# Side-chain replacements in a minibinder against an Allokutzneria nucleoside deaminase

The site on this Allokutzneria nucleoside deaminase poses a problem of mixed chemistry. Its helices display long, flexible arginines among acidic side chains and small nonpolar ones, and an adjoining loop and strand add leucines and further polar groups. A binder has to cover the nonpolar surface while leaving the nearby charges either paired or open to water.

Target sequence: MENRDAVRMLDVALAEARAGRAEGGIPIGAALFGADGELLGQGRNRRVQDDDASMHAETSAFRAAGRQRTYRGTTMVTTLSPCWYCSGLVRQFGITGLVVGESRTFAGQHEWLAEAGIEVVLLDDARCRELMSEFISTQPLLWNEDIGVD

Starting minibinder, 74 residues: MSKELAKDLLEAIENSKTKEELAEAIKKLKEKYKGNEDAEDLLGYVEYAAKDPYTLLEDIKDVVKIMIKYRLKQ

Predicted structure:
Amino acid sequence: MENRDAVRMLDVALAEARAGRAEGGIPIGAALFGADGELLGQGRNRRVQDDDASMHAETSAFRAAGRQRTYRGTTMVTTLSPCWYCSGLVRQFGITGLVVGESRTFAGQHEWLAEAGIEVVLLDDARCRELMSEFISTQPLLWNEDIGVD
Amino acid sequence: MSKELAKDLLEAIENSKTKEELAEAIKKLKEKYKGNEDAEDLLGYVEYAAKDPYTLLEDIKDVVKIMIKYRLKQ
Repeated sequence: MENRDAVRMLDVALAEARAGRAEGGIPIGAALFGADGELLGQGRNRRVQDDDASMHAETSAFRAAGRQRTYRGTTMVTTLSPCWYCSGLVRQFGITGLVVGESRTFAGQHEWLAEAGIEVVLLDDARCRELMSEFISTQPLLWNEDIGVD
Repeated sequence: MSKELAKDLLEAIENSKTKEELAEAIKKLKEKYKGNEDAEDLLGYVEYAAKDPYTLLEDIKDVVKIMIKYRLKQ
């Protein structure tokens, strides 16, 4: 996967993250792209908006893409390194690529996915880091709640 | 996504030769579509990206086309 393609995918996820922040939600966004580069689905964390802790950005994007006959050749893009829950979704359905905006504010399981043979691109994107850092600084208790920390 | 918004936005990205021109065009569209939540989300992102020092103009244009295509199918 070329870096410019990964950045363009990340921009879709970042738009979701920013819209989520504007709603008062946790600013994490994601999207699922098909093998031909078609945008299949996009989504944002909806813990606050839907009062549903299971609605992560990745699961929202996956759901929005609808039922696919196969996920082979697809790429999941997310603004933040995926937790175990969402990393499991990526691995379970054989999503072939993963684009990660940043892993500085939260280090999820993208390395575990790489070890499993998924093509992982970590962009370490300043826009994603800045958005999450601002959120964490202003709403640390909400962030702790979403990552299961007291 | 309305066909009118899609046409306006495609025109804005086609006519803009700099990020500054794009930001100005998007500002006008934000006023035209004030109160339309779908439009405000998309236009808000484009305005942010146009002002962001890291985002390339050509990438903004490509991403806008991707988002329009997706939203028109929804």

All structures and binding effects described here are computed rather than measured.

The starting binder meets the target through helices 3 and 4 and the loop between them. On helix 3, Asp41, Tyr45 and Tyr48 face a surface that includes the target's Ala15, Arg18, Ala19 and Arg44. In the loop, Asp52 and Thr55 meet target Arg127. On helix 4, Asp59, Asp62 and Val63 gather around target Arg8, while Ile66 and Tyr70 cover the target's stretch from Leu39 to Gln42.

Each mutant carries one replacement and is compared with the baseline, the best design up to that point, from which it is made.

## Y48T

Y48T, in helix 3, is predicted to be strongly unfavorable for binding. The binder's Tyr48 lies against target Arg18 and Arg127, whereas threonine reaches only Arg18. Binder Asp41 also loses its contact with target Ala19. An aromatic ring offers arginines a broad face to rest on, and the short, branched threonine probably cannot span the same space. The starting design remains the baseline.

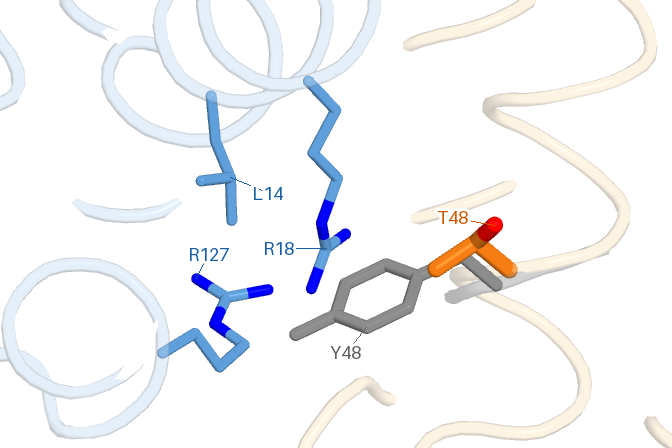
Y48T beside target Leu14, Arg18 and Arg127, with the old side chain in gray, the new one in orange and the target's residues in blue. Dashes in these pictures mark polar contacts in a single prediction; the discussion ignores those that don't recur across predictions.

## K73E

The K73E mutant shows poorer predicted binding, so lysine stays. Near the end of binder helix 4, Lys73 only grazes target Glu38, and the glutamate that replaces it has no lasting contact with the target. Because charges act at a distance, exchanging a weak attraction to Glu38 for repulsion could account for the loss.

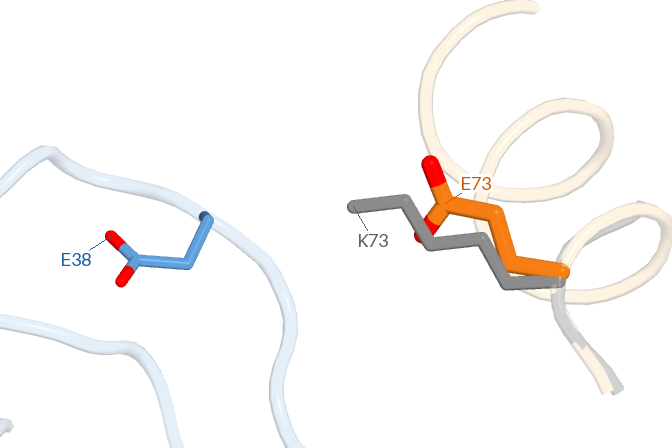
K73E shown with target Glu38.

## D59Y

With D59Y, the binder is expected to bind far more weakly than the baseline. Asp59, on binder helix 4, rests against target Arg4 and Arg8 and forms salt bridges with both. The mutant cannot be placed reliably on the target, so its contacts are unknown. Tyrosine removes the negative charge and adds a bulky ring, either of which could disrupt the pairing with these arginines.

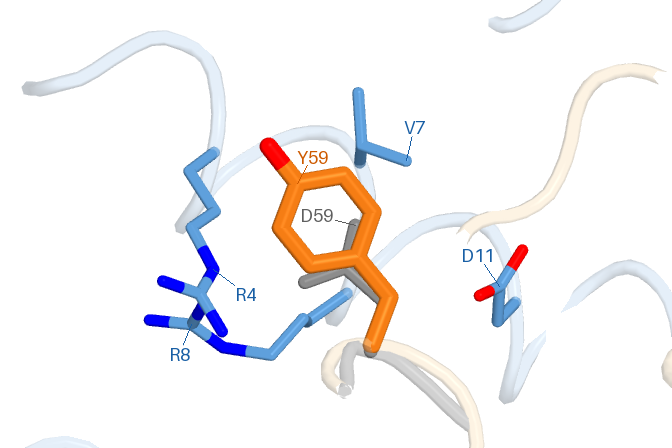
D59Y overlaid on the baseline's pose, with target Arg4, Val7, Arg8 and Asp11.

## R71H

Within the binder, R71H leaves the predicted affinity essentially unchanged. Arginine and histidine at this helix 4 position both make only glancing contact with target Gln42. The length and full positive charge of arginine therefore seem dispensable here. With no clear gain, the baseline keeps Arg71.

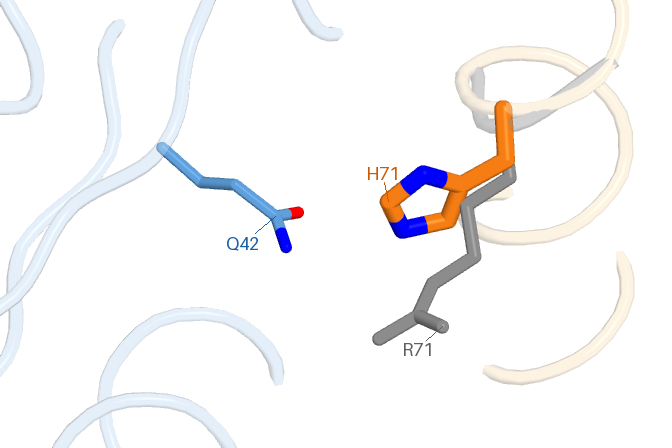
R71H shown with target Gln42.

## V63R

The V63R mutant is modelled as binding much less tightly than the baseline. Val63, on binder helix 4, sits against target Arg8 and Asp11, and with arginine in its place no dependable arrangement of the complex emerges. Although arginine could in principle pair with Asp11, it is probably too long for this space, and it would bring a positive charge close to Arg8.

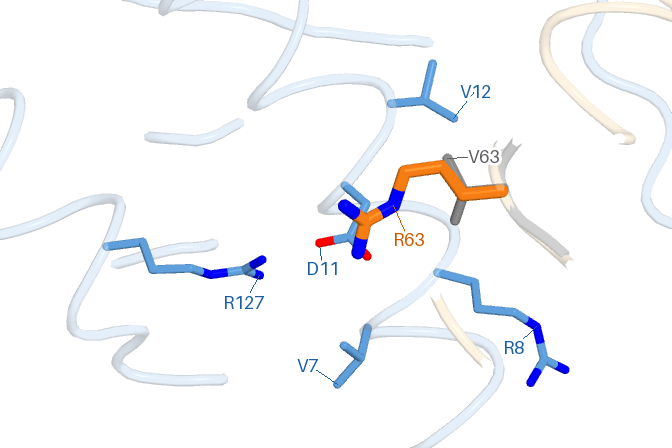
V63R overlaid on the baseline's pose, with target Val7, Arg8, Asp11, Val12 and Arg127.

## R71L

R71L is computed to be highly unfavorable for binding. The faint contact between binder Arg71 and target Gln42 disappears, leucine finds no stable partner, and the binder sits on the target in a different way. So slight a contact does not explain so large an effect. Since histidine is tolerated, the position may prefer a polar side chain to a purely hydrophobic one.

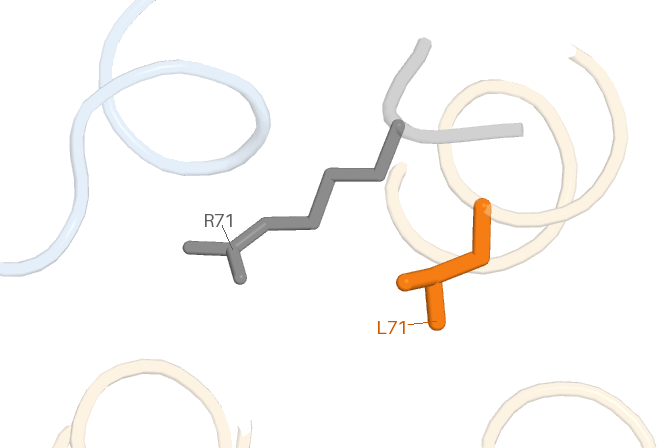
R71L with the baseline binder overlaid on the mutant's pose, where no target residue is near enough to draw.

## D59E

The D59E mutant shows much poorer predicted binding. Glutamate retains the charge with which binder Asp59 bridges to target Arg4 and Arg8, yet the mutant has no well-defined position on the target. Charge alone thus appears insufficient. The extra methylene may carry the carboxylate past the point where it can engage both arginines.

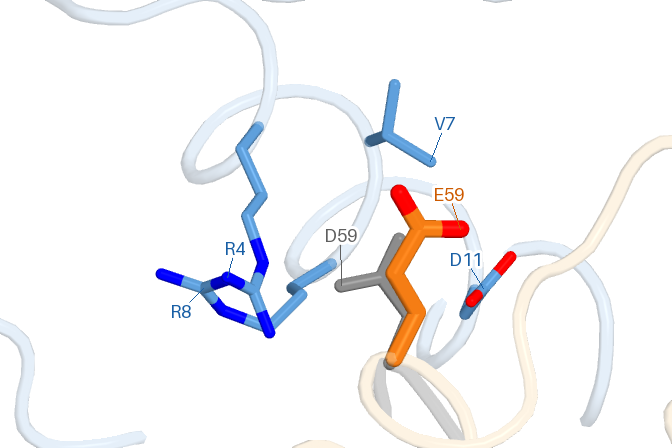
D59E superimposed on the baseline's pose, beside target Arg4, Val7, Arg8 and Asp11.

## T55Q

The binder carrying T55Q is predicted to bind far more weakly than the baseline. In the binder's loop, Thr55 hydrogen-bonds to target Arg127, whereas the longer glutamine bonds to target Asp11. Binder Tyr48 gains a hydrogen bond to target Arg18, but the binder's Asp41, Asp52 and Asp62 lose their contacts with target Ala19, Arg127 and Arg8, respectively. The new hydrogen bonds apparently fail to make up for a looser fit across the interface.

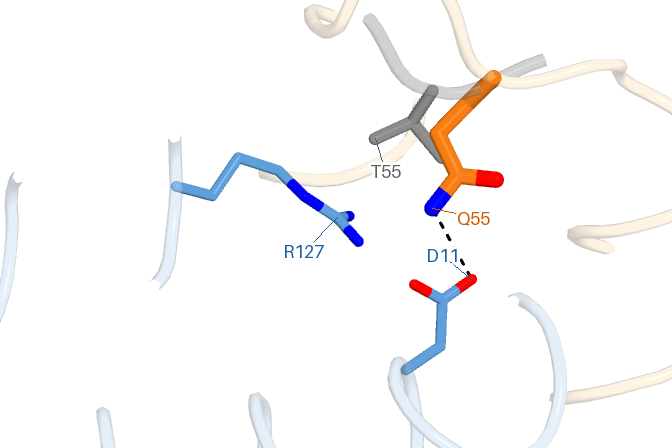
T55Q shown with target Asp11 and Arg127.

## Y54M

In the same binder loop, Y54M decreases the computed affinity for the target. Tyr54 has no persistent target contact in the baseline, while methionine brushes target Ala107, Gly108 and Glu111. The binder shifts, separating its Tyr45 from target Asp11 and its Asp52 from target Arg127. The mutant seems to trade established contacts for marginal ones, and tyrosine is retained.

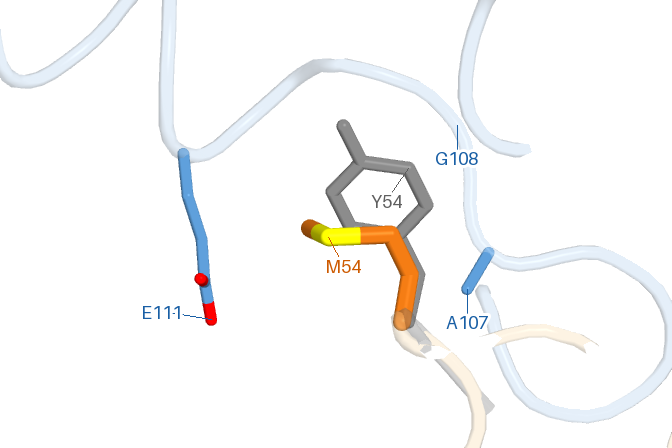
Y54M with the baseline binder overlaid on the mutant's pose, near target Ala107, Gly108 and Glu111.

## D59G

The D59G mutant is expected to bind much less tightly than the baseline. Its placement on the target is uncertain, but glycine has no side chain with which to replace the salt bridges to target Arg4 and Arg8, and it may also destabilize binder helix 4. Together with the tyrosine and glutamate mutants, this suggests that position 59 needs both the charge and the reach of aspartate.

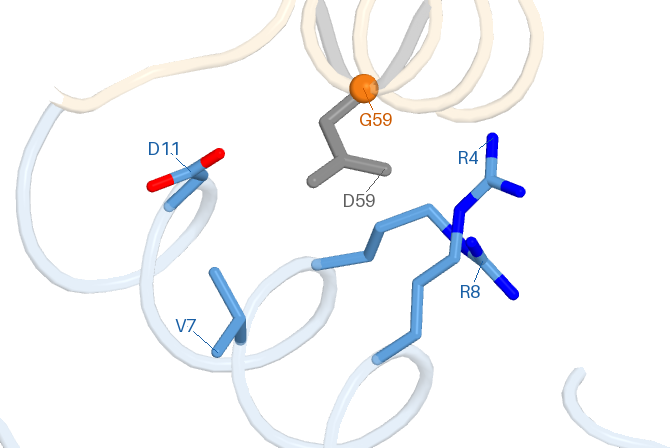
D59G overlaid on the baseline's pose, with target Arg4, Val7, Arg8 and Asp11.

## I66V

I66V, in helix 4, is strongly unfavorable for predicted binding. Valine still touches target Leu39, as isoleucine does, but binder Asp62 loses its contact with target Arg8. Removing one carbon may loosen the hydrophobic fit enough to alter how the helix sits, although the contacts only partly explain a loss of this size.

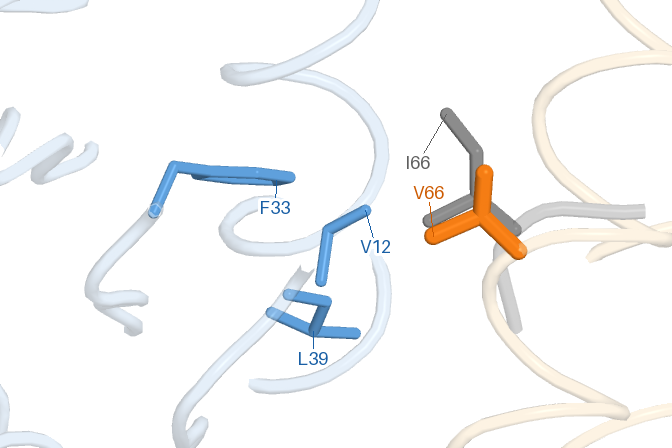
I66V shown with target Val12, Phe33 and Leu39.

## V63F

The V63F mutant shows far poorer computed binding. Binder Val63 fits against target Arg8 and Asp11, whereas phenylalanine yields no trustworthy model of the complex. Unlike arginine, it keeps the position nonpolar, which points to bulk as a likely problem for both. A large side chain here may hold helix 4 away from the target.

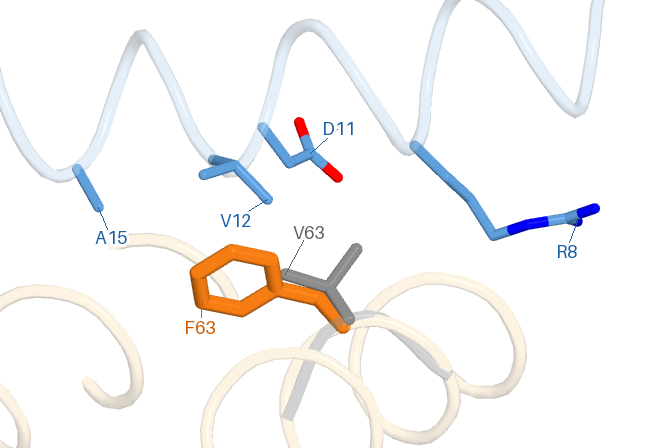
V63F superimposed on the baseline's pose, beside target Arg8, Asp11, Val12 and Ala15.

## D41E

With D41E, the binder is predicted to bind more strongly than the baseline. Like aspartate, glutamate at this helix 3 position lies against target Ala19 and forms a salt bridge with target Arg44. It also comes close to the like charges of target Glu16 and Glu23, which would ordinarily be a cost. The contacts alone do not explain the gain, but the longer side chain may meet Arg44 with better geometry, and glutamate generally suits a helix better than aspartate. D41E is carried forward in the new baseline.

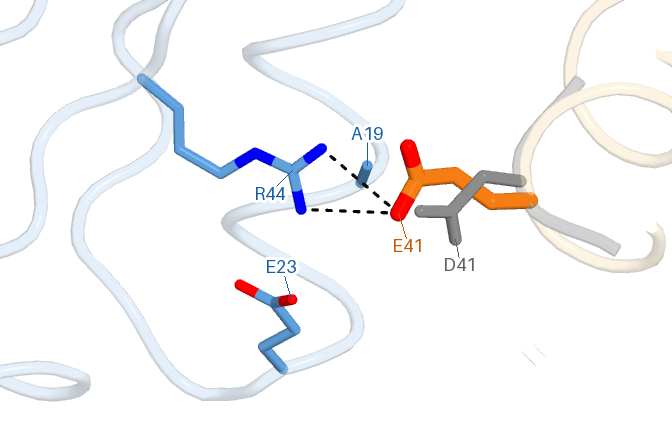
D41E shown with target Ala19, Glu23 and Arg44.

## V63A

Within the binder, V63A sharply decreases the predicted affinity. Alanine only skims target Arg8 and Asp11, against which valine sits firmly, and binder Asp59 loses its salt bridge to Arg8. Binder Tyr54 gains contacts with target Ala126 and Arg127, but these do not offset the loss. Valine may both fill the space and help hold Arg8 where Asp59 can reach it.

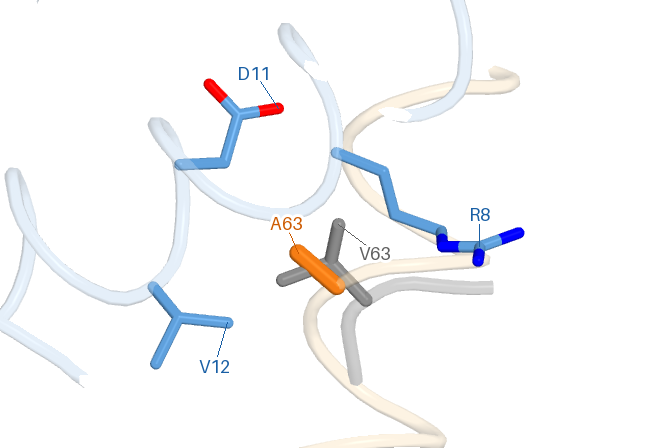
V63A shown with target Arg8, Asp11 and Val12.

## Y45K

The Y45K mutant is computed to bind far less tightly than the baseline. Tyr45, on binder helix 3, covers target Asp11 and Ala15. Lysine might be expected to pair with that aspartate, but the mutant settles into no reliable binding position. A flexible, charged chain is probably a poor substitute for a ring lying over the small, nonpolar Ala15.

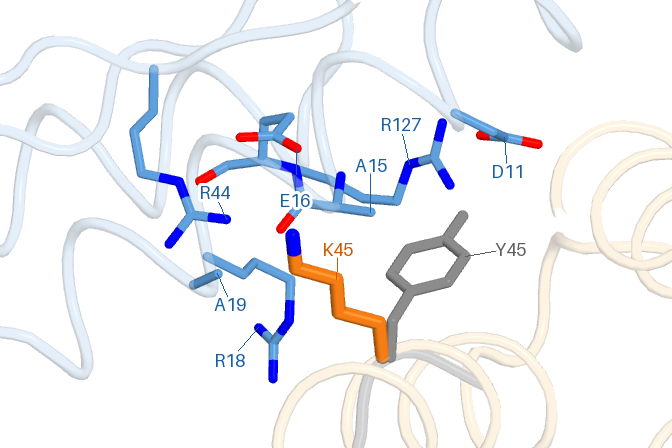
Y45K overlaid on the baseline's pose, with target residues including Asp11, Ala15, Glu16 and Arg18.

## V63T

V63T is predicted to be very unfavorable for binding. Threonine has nearly the shape of the valine that meets target Arg8 and Asp11, yet the mutant's contacts cannot be assigned with confidence. Its hydroxyl may be costly to bury without a hydrogen-bonding partner. Taken with arginine, phenylalanine and alanine, the result suggests that binder position 63 is sensitive to both size and polarity.

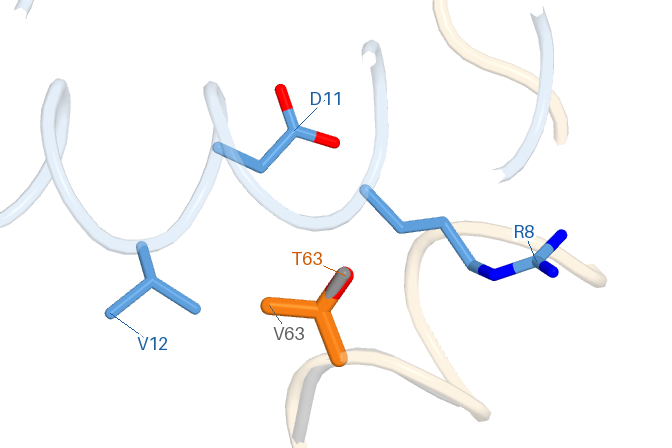
V63T superimposed on the baseline's pose, beside target Arg8, Asp11 and Val12.

## D62E

The D62E mutant shows better predicted binding. Glutamate on binder helix 4 rests against target Arg8, as aspartate does, without forming a salt bridge of its own. Binder Asp59 gains close packing against Arg8 relative to the D41E baseline, while binder Tyr45 loses its contact with target Asp11. The longer acid may help seat Arg8 against the binder, and may also stabilize the helix. D62E joins D41E in the baseline.

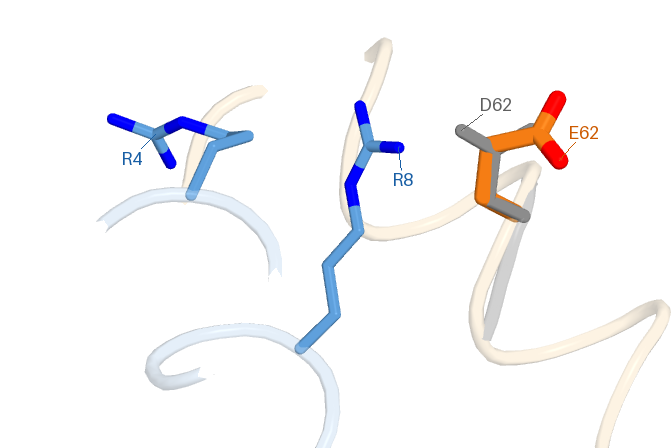
D62E shown with target Arg4 and Arg8.

## Y45T

The binder carrying Y45T is expected to bind much more weakly than the baseline. Binder Tyr45 now lies against target Ala15 alone, but replacing it still leaves the complex without a dependable model. Threonine is probably too short to cover that surface, and it is less at home in a helix. As with lysine, the loss of the broad ring is a plausible cause.

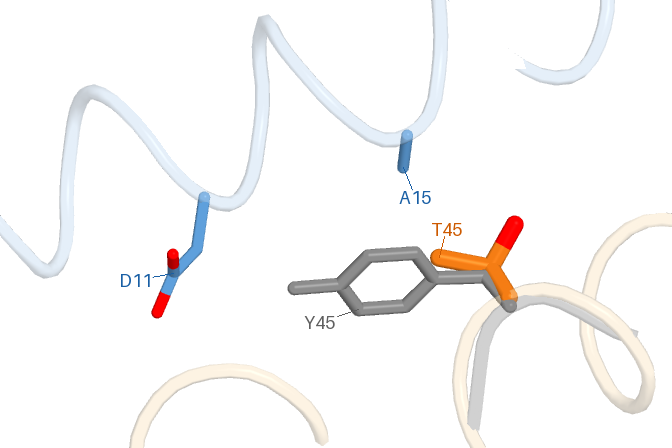
Y45T overlaid on the baseline's pose, with target Asp11 and Ala15.

## The design with D41E and D62E

The best design overall carries D41E and D62E, and its predicted binding is far better than that of the starting binder.

Final sequence: MSKELAKDLLEAIENSKTKEELAEAIKKLKEKYKGNEDAEELLGYVEYAAKDPYTLLEDIKEVVKIMIKYRLKQ

Its interface is modelled with confidence and retains most of the original contacts. In addition, binder Tyr54 lies against target Ala126 and Arg127, binder Met67 meets target Val12, and binder Lys73 forms a salt bridge with target Glu38. The binder's Tyr45 and Tyr48 now rest only on target Ala15 and Arg18, respectively.

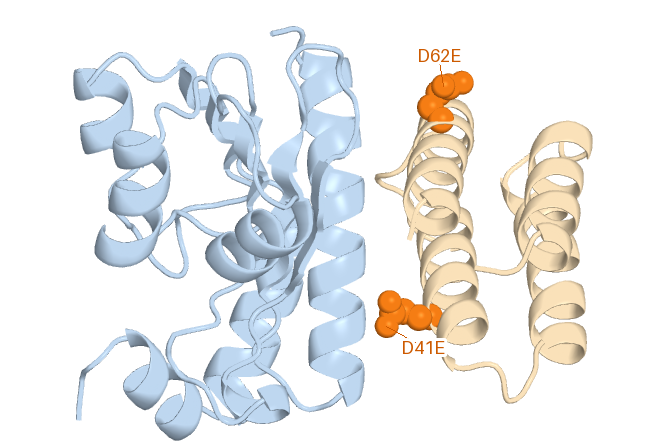
The whole final complex, with the target in pale blue, the binder in pale orange and the replaced side chains Glu41 and Glu62 as orange spheres.

## What this target wants from a binder

The predictions favor acidic side chains opposite the target's Arg4, Arg8 and Arg44, with the length matched to each position. Glutamate does better than aspartate at binder positions 41 and 62. At position 59, which bridges to Arg4 and Arg8, aspartate far outperforms glutamate, tyrosine and glycine, so the same conservative replacement can help or harm one helical turn apart.

Among these charges, the predictions favor closely fitted nonpolar and aromatic side chains on the binder: valine at 63, isoleucine at 66 against target Leu39, and tyrosines at 45 and 48 over target Ala15 and Arg18. Binder Tyr70 and Asp52 also contact the target, although no mutant tests them. In the binder's loop, the preferred residues are Tyr54 and Thr55, with its hydrogen bond to target Arg127. At the edge of the interface, they are arginine or histidine at 71 and lysine at 73, opposite target Glu38.

The changes to avoid, on these predictions, are making binder position 63 larger, smaller or polar, removing the rings at 45, 48 or 54, shortening 66, lengthening 55 or 59, and placing leucine at 71 or an acid at 73.